Q: What surface of the target does this binder cover? The target is a polysaccharide biosynthesis domain-containing protein from Flavobacteriales, and the binder is a 67-residue minibinder.

Target sequence: MDLYEKLVKTNPGNGSVNEYRYLGALIEKYAPGNLLVFSVGKDSNLWMTLNKNGNTVFCEDVRKWIRFSRKITPEINVVKVNYRTRRKQWEELLGQDHKLQMRLPDFVKNTVWDVVFVDGPRGYNDKVPGRMQSIFSAAQLKTRNLLVHDCDREVEKTYFTEYIGKPTHVVEKLYHKEFVL

Starting binder: SQAEEALAKLEKLMAELEKKGGKANAEFLKRVRSAVSDVLSDPDLVDSETADQLRYAIAAIDMRLAQ

Folding the sequences together gives this model.
Amino acid sequence: MDLYEKLVKTNPGNGSVNEYRYLGALIEKYAPGNLLVFSVGKDSNLWMTLNKNGNTVFCEDVRKWIRFSRKITPEINVVKVNYRTRRKQWEELLGQDHKLQMRLPDFVKNTVWDVVFVDGPRGYNDKVPGRMQSIFSAAQLKTRNLLVHDCDREVEKTYFTEYIGKPTHVVEKLYHKEFVL
Amino acid sequence: SQAEEALAKLEKLMAELEKKGGKANAEFLKRVRSAVSDVLSDPDLVDSETADQLRYAIAAIDMRLAQ
Repeated sequence: MDLYEKLVKTNPGNGSVNEYRYLGALIEKYAPGNLLVFSVGKDSNLWMTLNKNGNTVFCEDVRKWIRFSRKITPEINVVKVNYRTRRKQWEELLGQDHKLQMRLPDFVKNTVWDVVFVDGPRGYNDKVPGRMQSIFSAAQLKTRNLLVHDCDREVEKTYFTEYIGKPTHVVEKLYHKEFVL
Repeated sequence: SQAEEALAKLEKLMAELEKKGGKANAEFLKRVRSAVSDVLSDPDLVDSETADQLRYAIAAIDMRLAQ
């Protein structure tokens, strides 16, 4: 059982093996490179390993997750971010750029990224923050590749289409847009 | 109880893992992994967020053991 199959087996209900293999291959293509990931998760250590000696940065809003990830993965580079939305607001927030823009550190905004992967914040019901701000803000960054997971969900699909455009590639629920910088 | 013993064992091993950091050897990492797995095998011991964090720990340990 390879690393991708093992990850999926221990974390049912998350990304598929095909989605993780696709992302992993893309990360390896640019490694060691500049990798930005929205949210810390069960896949984080895999991405760090594939981008060894590169610049891997995680944006995380949940303080308990930041503390726990640093305990388990002392070398993790995690930036605390804040979300100001709930998913139920997704329709009304379309086109309201000033409400969608996140506060990101200057180094995040000023880096030319090889891969930006949006897999957070939580987006599964109307009471959680939703990914409106992370998708919008990631779309403002300078990156060669932007990926958003869970694009089978109406909110993620709509925000990808509106602020990123038509995906260059689709692997199940994973949308990928390639940019020429 | 058995549940309390599993949680206490995990708490102790997680604290030691934090102290060891990158210096934890494979034998110790396997013990932590086993303790995490024991807690996860009982869905009533921890809430869903804590269970997700423990699954993060398993994934992190597995990456370290593969090196």

A: It covers a patch of helices and loops where the target's nonpolar L3, L46, W65, F68 and I72 lie among polar and charged residues such as K6, K42, N45 and T73. The binder's third helix supplies most of the contact, with help from its first. The structures here are computed, so every effect on binding is a prediction rather than a measurement.

Q: The binder's R64, in helix 3, only grazes target I72. Should R64V be considered a downgrade from the starting design, our parent sequence?

A: Yes, a large predicted downgrade. The variant cannot be placed on the target with confidence, and so slight an original contact does not explain why. The parent sequence stays.

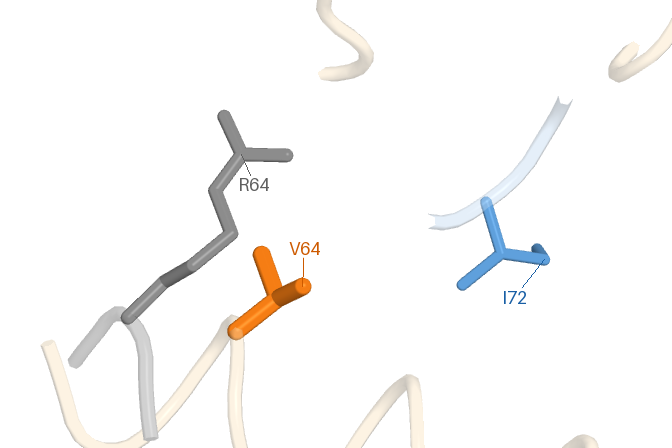
R64V is shown near target I72, with the old side chain gray, the new one orange and target residues blue. Throughout, dashed lines are the polar contacts of just the one model drawn; the text follows the consensus of the predictions, so the two can differ.

Q: Binder R33, in helix 2, brushes target T10. Binder Y56, in helix 3, lies against target V40, G41, K42, W65, F68, S69 and I72 and hydrogen-bonds to N45 and T73. Does R33K/Y56F improve or worsen binding?

A: It worsens predicted binding greatly and is dropped. K33 has no lasting contact. F56 keeps most of the ring's packing but loses target K42 and the hydrogen bonds, while binder Q53 gains target K64. The missing hydroxyl is the likely cause, though this trial does not separate the changes.

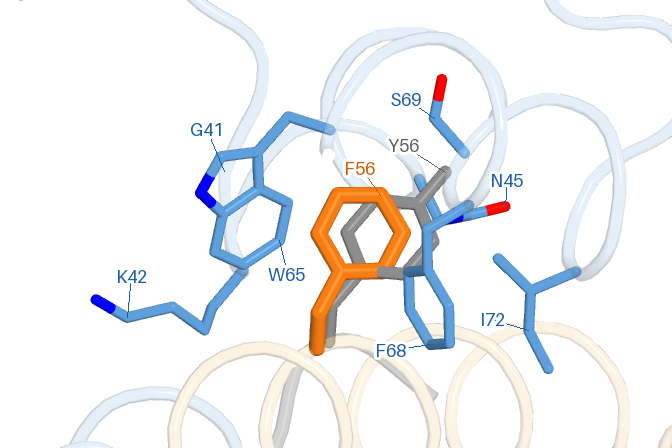
Y56F is shown with target G41, K42, N45, W65, F68, S69 and I72.

Q: E49Q/Y56G replaces the same tyrosine along with binder E49, a helix 3 residue that just reaches target W65. Does it damage the interface?

A: Yes, binding is expected to suffer badly, and neither change is kept. No reliable bound arrangement emerges. Glycine removes both ring and hydroxyl and tends to weaken helices, making it the likelier culprit, though E49Q may contribute.

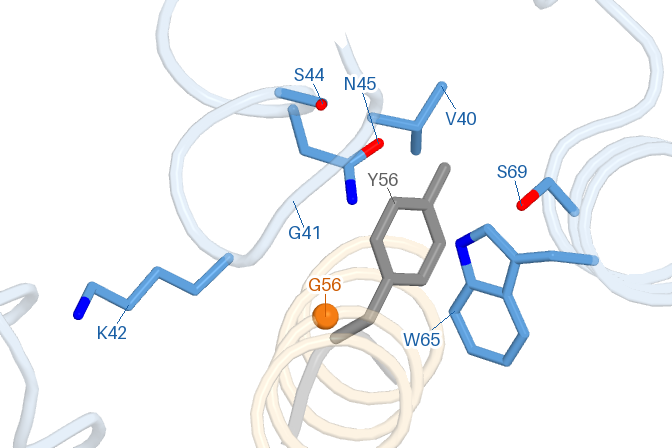
Y56G is shown with target V40, G41, K42, S44, N45, W65 and S69.

Q: Binder M63, in helix 3, rests against target L3, N45, L46 and T49. Up, down or flat: binding after M63V?

A: Up, in the prediction. Valine touches the same residues, so the contacts alone do not explain the gain. A compact nonpolar side chain may suit these leucines while giving up less freedom of motion than methionine. M63V joins the parent sequence.

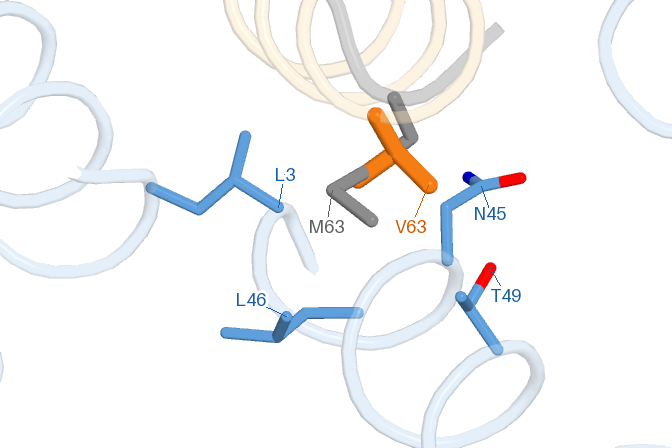
M63V is shown with target L3, N45, L46 and T49.

Q: Binder L17, in helix 1, makes glancing contact with target I72. Say whether L17K raises binding.

A: It doesn't; it lowers predicted binding sharply and is discarded. K17 finds no steady partner. Binder E18 loses target K71, binder E11 gains target K71 and I72, and binder R55 hydrogen-bonds to the target's T10 backbone. This suggests helix 1 shifts, perhaps because a charge replaces a leucine that helps seat it.

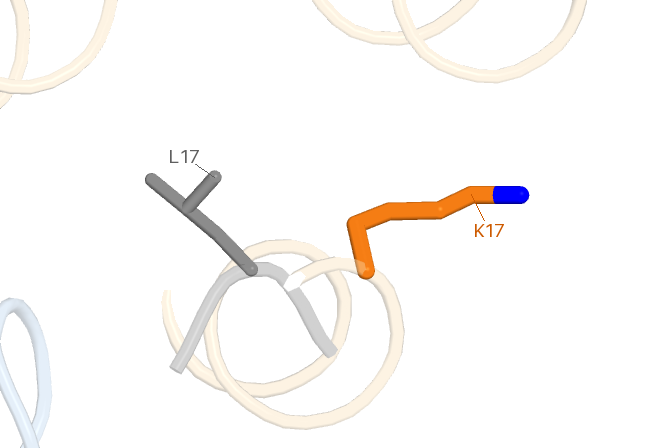
L17K is shown with the old binder laid onto the new pose and no target residue close enough to draw.

Q: Binder Q53, in helix 3, leans on target W65 and F68. How would you characterise the impact of Q53I on the bound state?

A: The modelled bound state is strongly destabilised, so Q53 stays. I53 keeps those neighbours and adds target K64, while binder M14, D52 and R64 gain target I72, W65 and P74 respectively. These contacts do not explain the loss. Possibly isoleucine, which branches near the backbone, fits awkwardly against the aromatic rings.

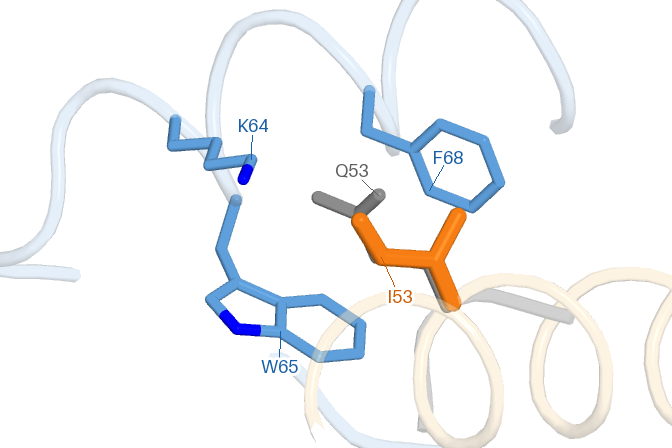
Q53I is shown with target K64, W65 and F68.

Q: Binder V46 sits in a loop without consistent target contact, while V63 meets target L3, N45, L46 and T49. Is V46T/V63Q a downgrade from the parent sequence?

A: Yes, a severe one by prediction, and it is set aside. The model finds no convincing placement for the binder. A polar amide may suit the target's leucines poorly, but the loop change could also matter.

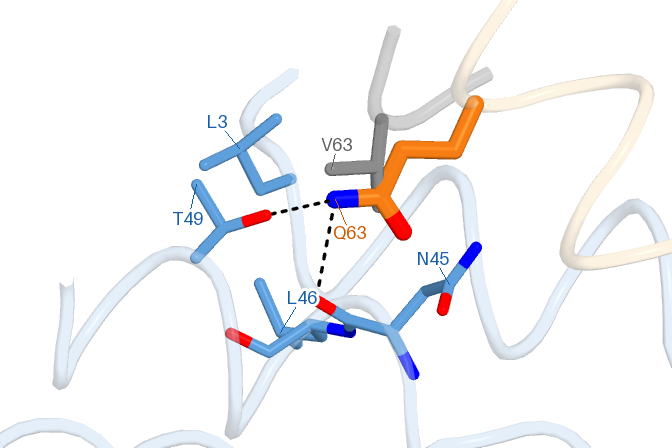
V63Q is shown with target L3, N45, L46 and T49.

Q: Binder Y56 has its ring against target W65, F68 and I72, with hydrogen bonds to N45 and T73. Can you tell me whether Y56N alone improves or worsens binding?

A: It worsens computed binding by a wide margin, leaving the binder's position uncertain. Asparagine can form hydrogen bonds, but it probably lacks the reach to make the same ones and the bulk to fill the ring's space. Y56 stays.

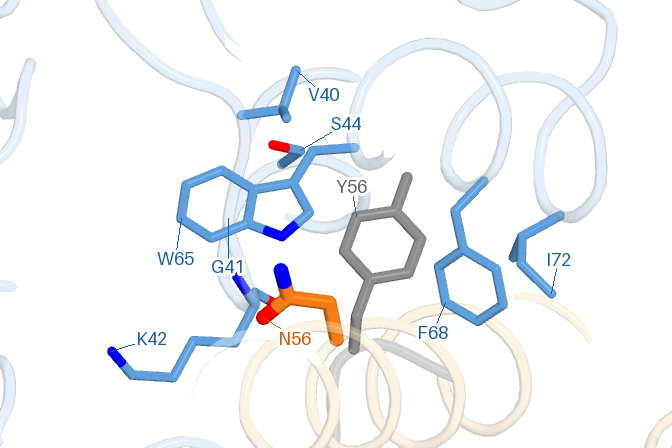
Y56N is shown with target V40, G41, K42, S44, W65, F68 and I72.

Q: In helix 3, binder D62 touches target K6, and V63 covers target L3, N45, L46 and T49. Does D62E/V63Q damage the interface?

A: Yes, binding is predicted to suffer heavily, so the parent sequence is unchanged. E62 holds no steady contact, and Q63 retains only target N45 and L46. Binder I58 also loses target T10, and binder A66 loses target L3. This end of the helix seems to loosen, plausibly for want of a nonpolar residue at 63, though either change could contribute.

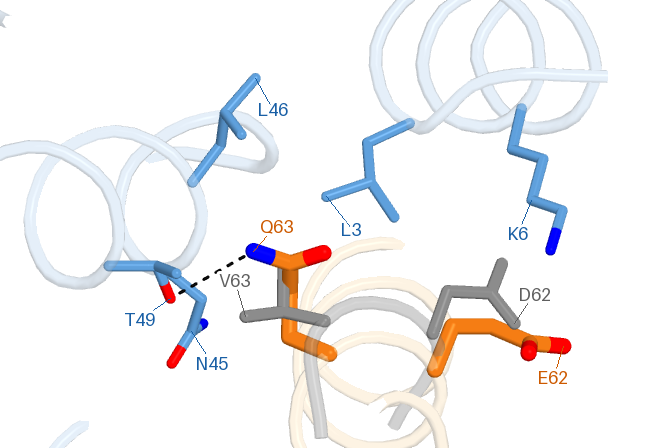
D62E/V63Q is shown with target L3, K6, N45, L46 and T49.

Q: Binder E18, in helix 1, lies against target K71, and binder Q53 against target W65 and F68. Up, down or flat: binding after E18I/Q53M?

A: Up, as modelled, and both changes enter the parent sequence. I18 keeps target K71 and adds I72, while M53 keeps the aromatic rings and adds target K64. Binder D52 gains target W65, and binder R55 hydrogen-bonds to the target's T10 backbone. Both new side chains plausibly cover nonpolar surface better, and flexible methionine may settle where isoleucine at 53 cannot. Neither change can be credited alone.

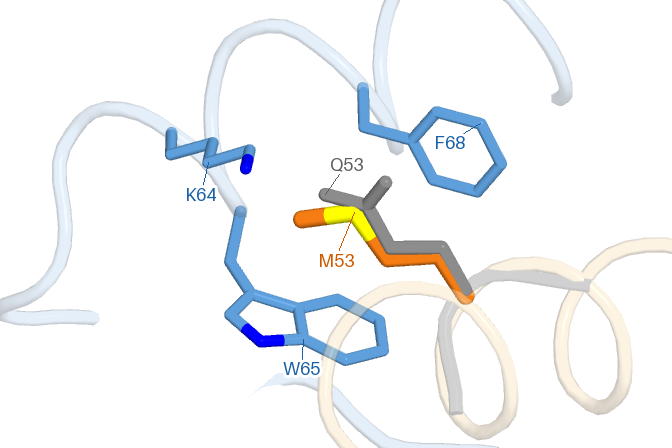
Q53M is shown with target K64, W65 and F68.

Q: Binder A59, in helix 3, lightly touches target L7 and K42. Say whether A59L raises binding.

A: It doesn't; predicted binding is about flat, and A59 stays. Leucine reaches target D43, N45 and L46, and binder D52, R55 and Y56 gain packing with target K42, T10 and S44 respectively. However, Y56 loses target G41, and binder V63 loses target L46. The added bulk appears to trade some contacts for others.

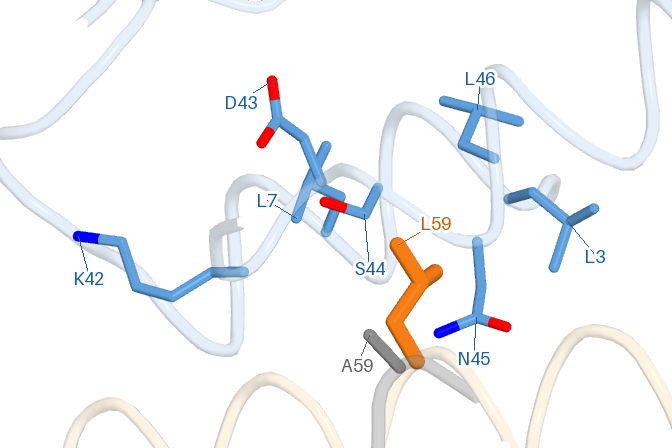
A59L is shown with target L3, L7, K42, D43, S44, N45 and L46.

Q: Binder D62 sits against target K6. How does D62Y affect the bound state?

A: The bound state is predicted to be destabilised, and the change is dropped. Y62 touches target K6 and T10, but helix 1 rearranges its contacts. Binder I18 loses target K71 and I72, binder M14 swaps target F68 for I72, and binder L7 and E11 gain target F68 and I72 respectively. That disturbance, or removing a negative charge beside the lysine, may be the cost.

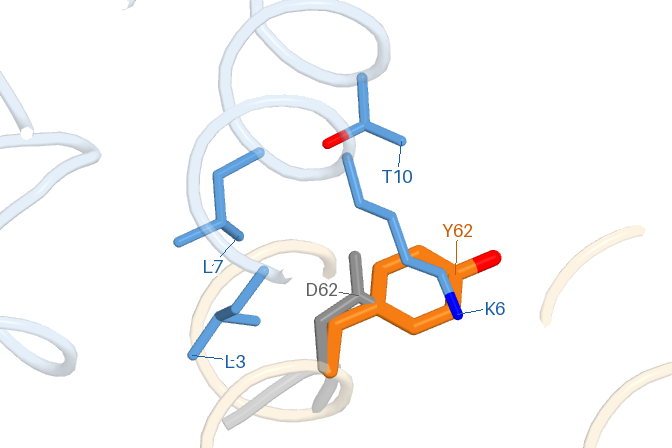
D62Y is shown with target L3, K6, L7 and T10.

Q: Binder E49 now forms a salt bridge with target K64, while Y56 retains its aromatic packing and hydrogen bonds to target N45 and T73. Should E49W/Y56N be considered a downgrade?

A: Yes, a large predicted downgrade, so it is not kept. No dependable model of the complex results. Tryptophan cannot form the salt bridge, but Y56N alone has a similar outcome in an earlier parent sequence, so this says little about E49W.

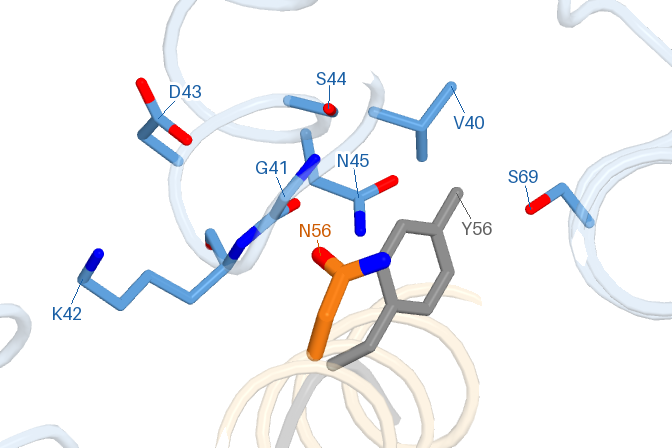
Y56N is shown with target V40, G41, K42, D43, S44, N45 and S69.

Q: Does D62E by itself, lengthening the binder's acidic residue next to target K6, improve or worsen binding?

A: Neither; it looks neutral in the prediction, and D62 stays. E62 keeps the contact and adds a salt bridge with K6, perhaps worth little where water competes. This points toward V63Q as the trouble in D62E/V63Q, although the parent sequence differs.

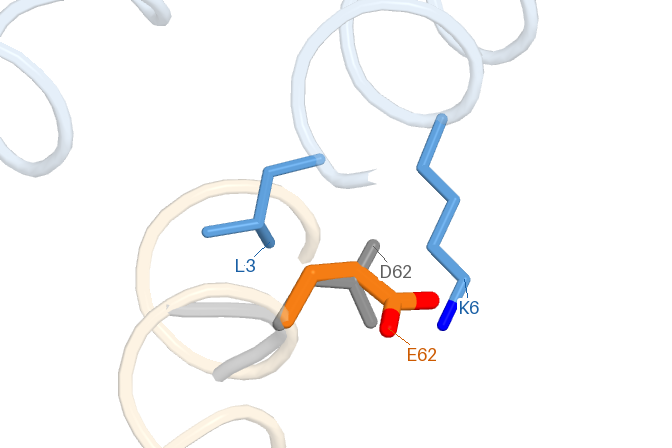
D62E is shown with target L3 and K6.

Q: Binder V63 nestles against target L3, N45, L46 and T49. Would V63H damage the interface?

A: Yes, binding is expected to suffer, and V63 stays. Histidine hydrogen-bonds to target T49 but gives up valine's packing. Binder A60 loses target N45, and binder Q67 loses its own hydrogen bond to T49. A polar contact apparently cannot make up for a close nonpolar fit here.

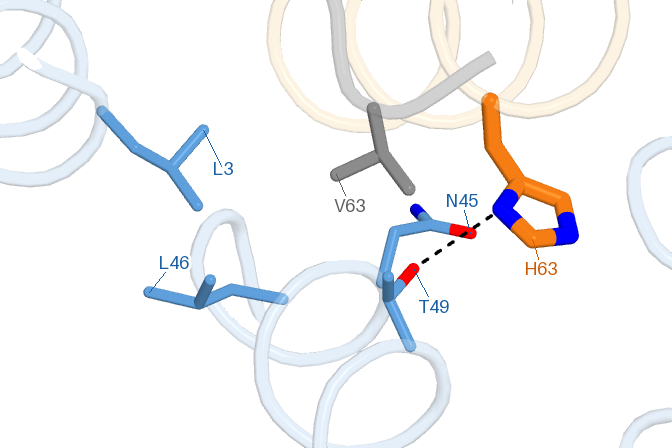
V63H is shown with target L3, N45, L46 and T49.

Q: Which design comes out best overall?

A: The one carrying E18I/Q53M/M63V. It is predicted to bind far better than the starting design, and its interface is modelled with confidence.

Final binder: SQAEEALAKLEKLMAELIKKGGKANAEFLKRVRSAVSDVLSDPDLVDSETADMLRYAIAAIDVRLAQ

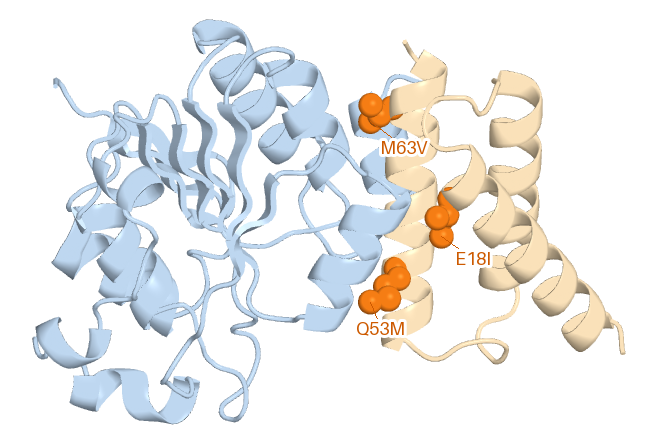
The whole final complex is shown with the target pale blue, the binder pale orange and the side chains changed by E18I/Q53M/M63V as orange spheres.

Q: What does this target want from a binder?

A: The predictions favor an interface carried by helix 3, with tyrosine at binder position 56. Its ring lies against target W65, F68 and I72, and it hydrogen-bonds to N45 and T73. At binder position 63 they favor compact, nonpolar valine against target L3 and L46. Isoleucine at 18 and methionine at 53 are favored as a pair, covering target I72 and the aromatic rings.

Around these, binder E49 and D52 form salt bridges with target K64 and K42, though their separate worth is untested. Binder position 62 accepts either acidic residue, and leucine at 59 brings no net gain.

The predictions argue against replacing the binder's Y56, and against lysine at 17, isoleucine at 53, tyrosine at 62, valine at 64, and histidine or probably glutamine at 63. Side-chain shape and chemistry appear to matter more than simply adding contacts.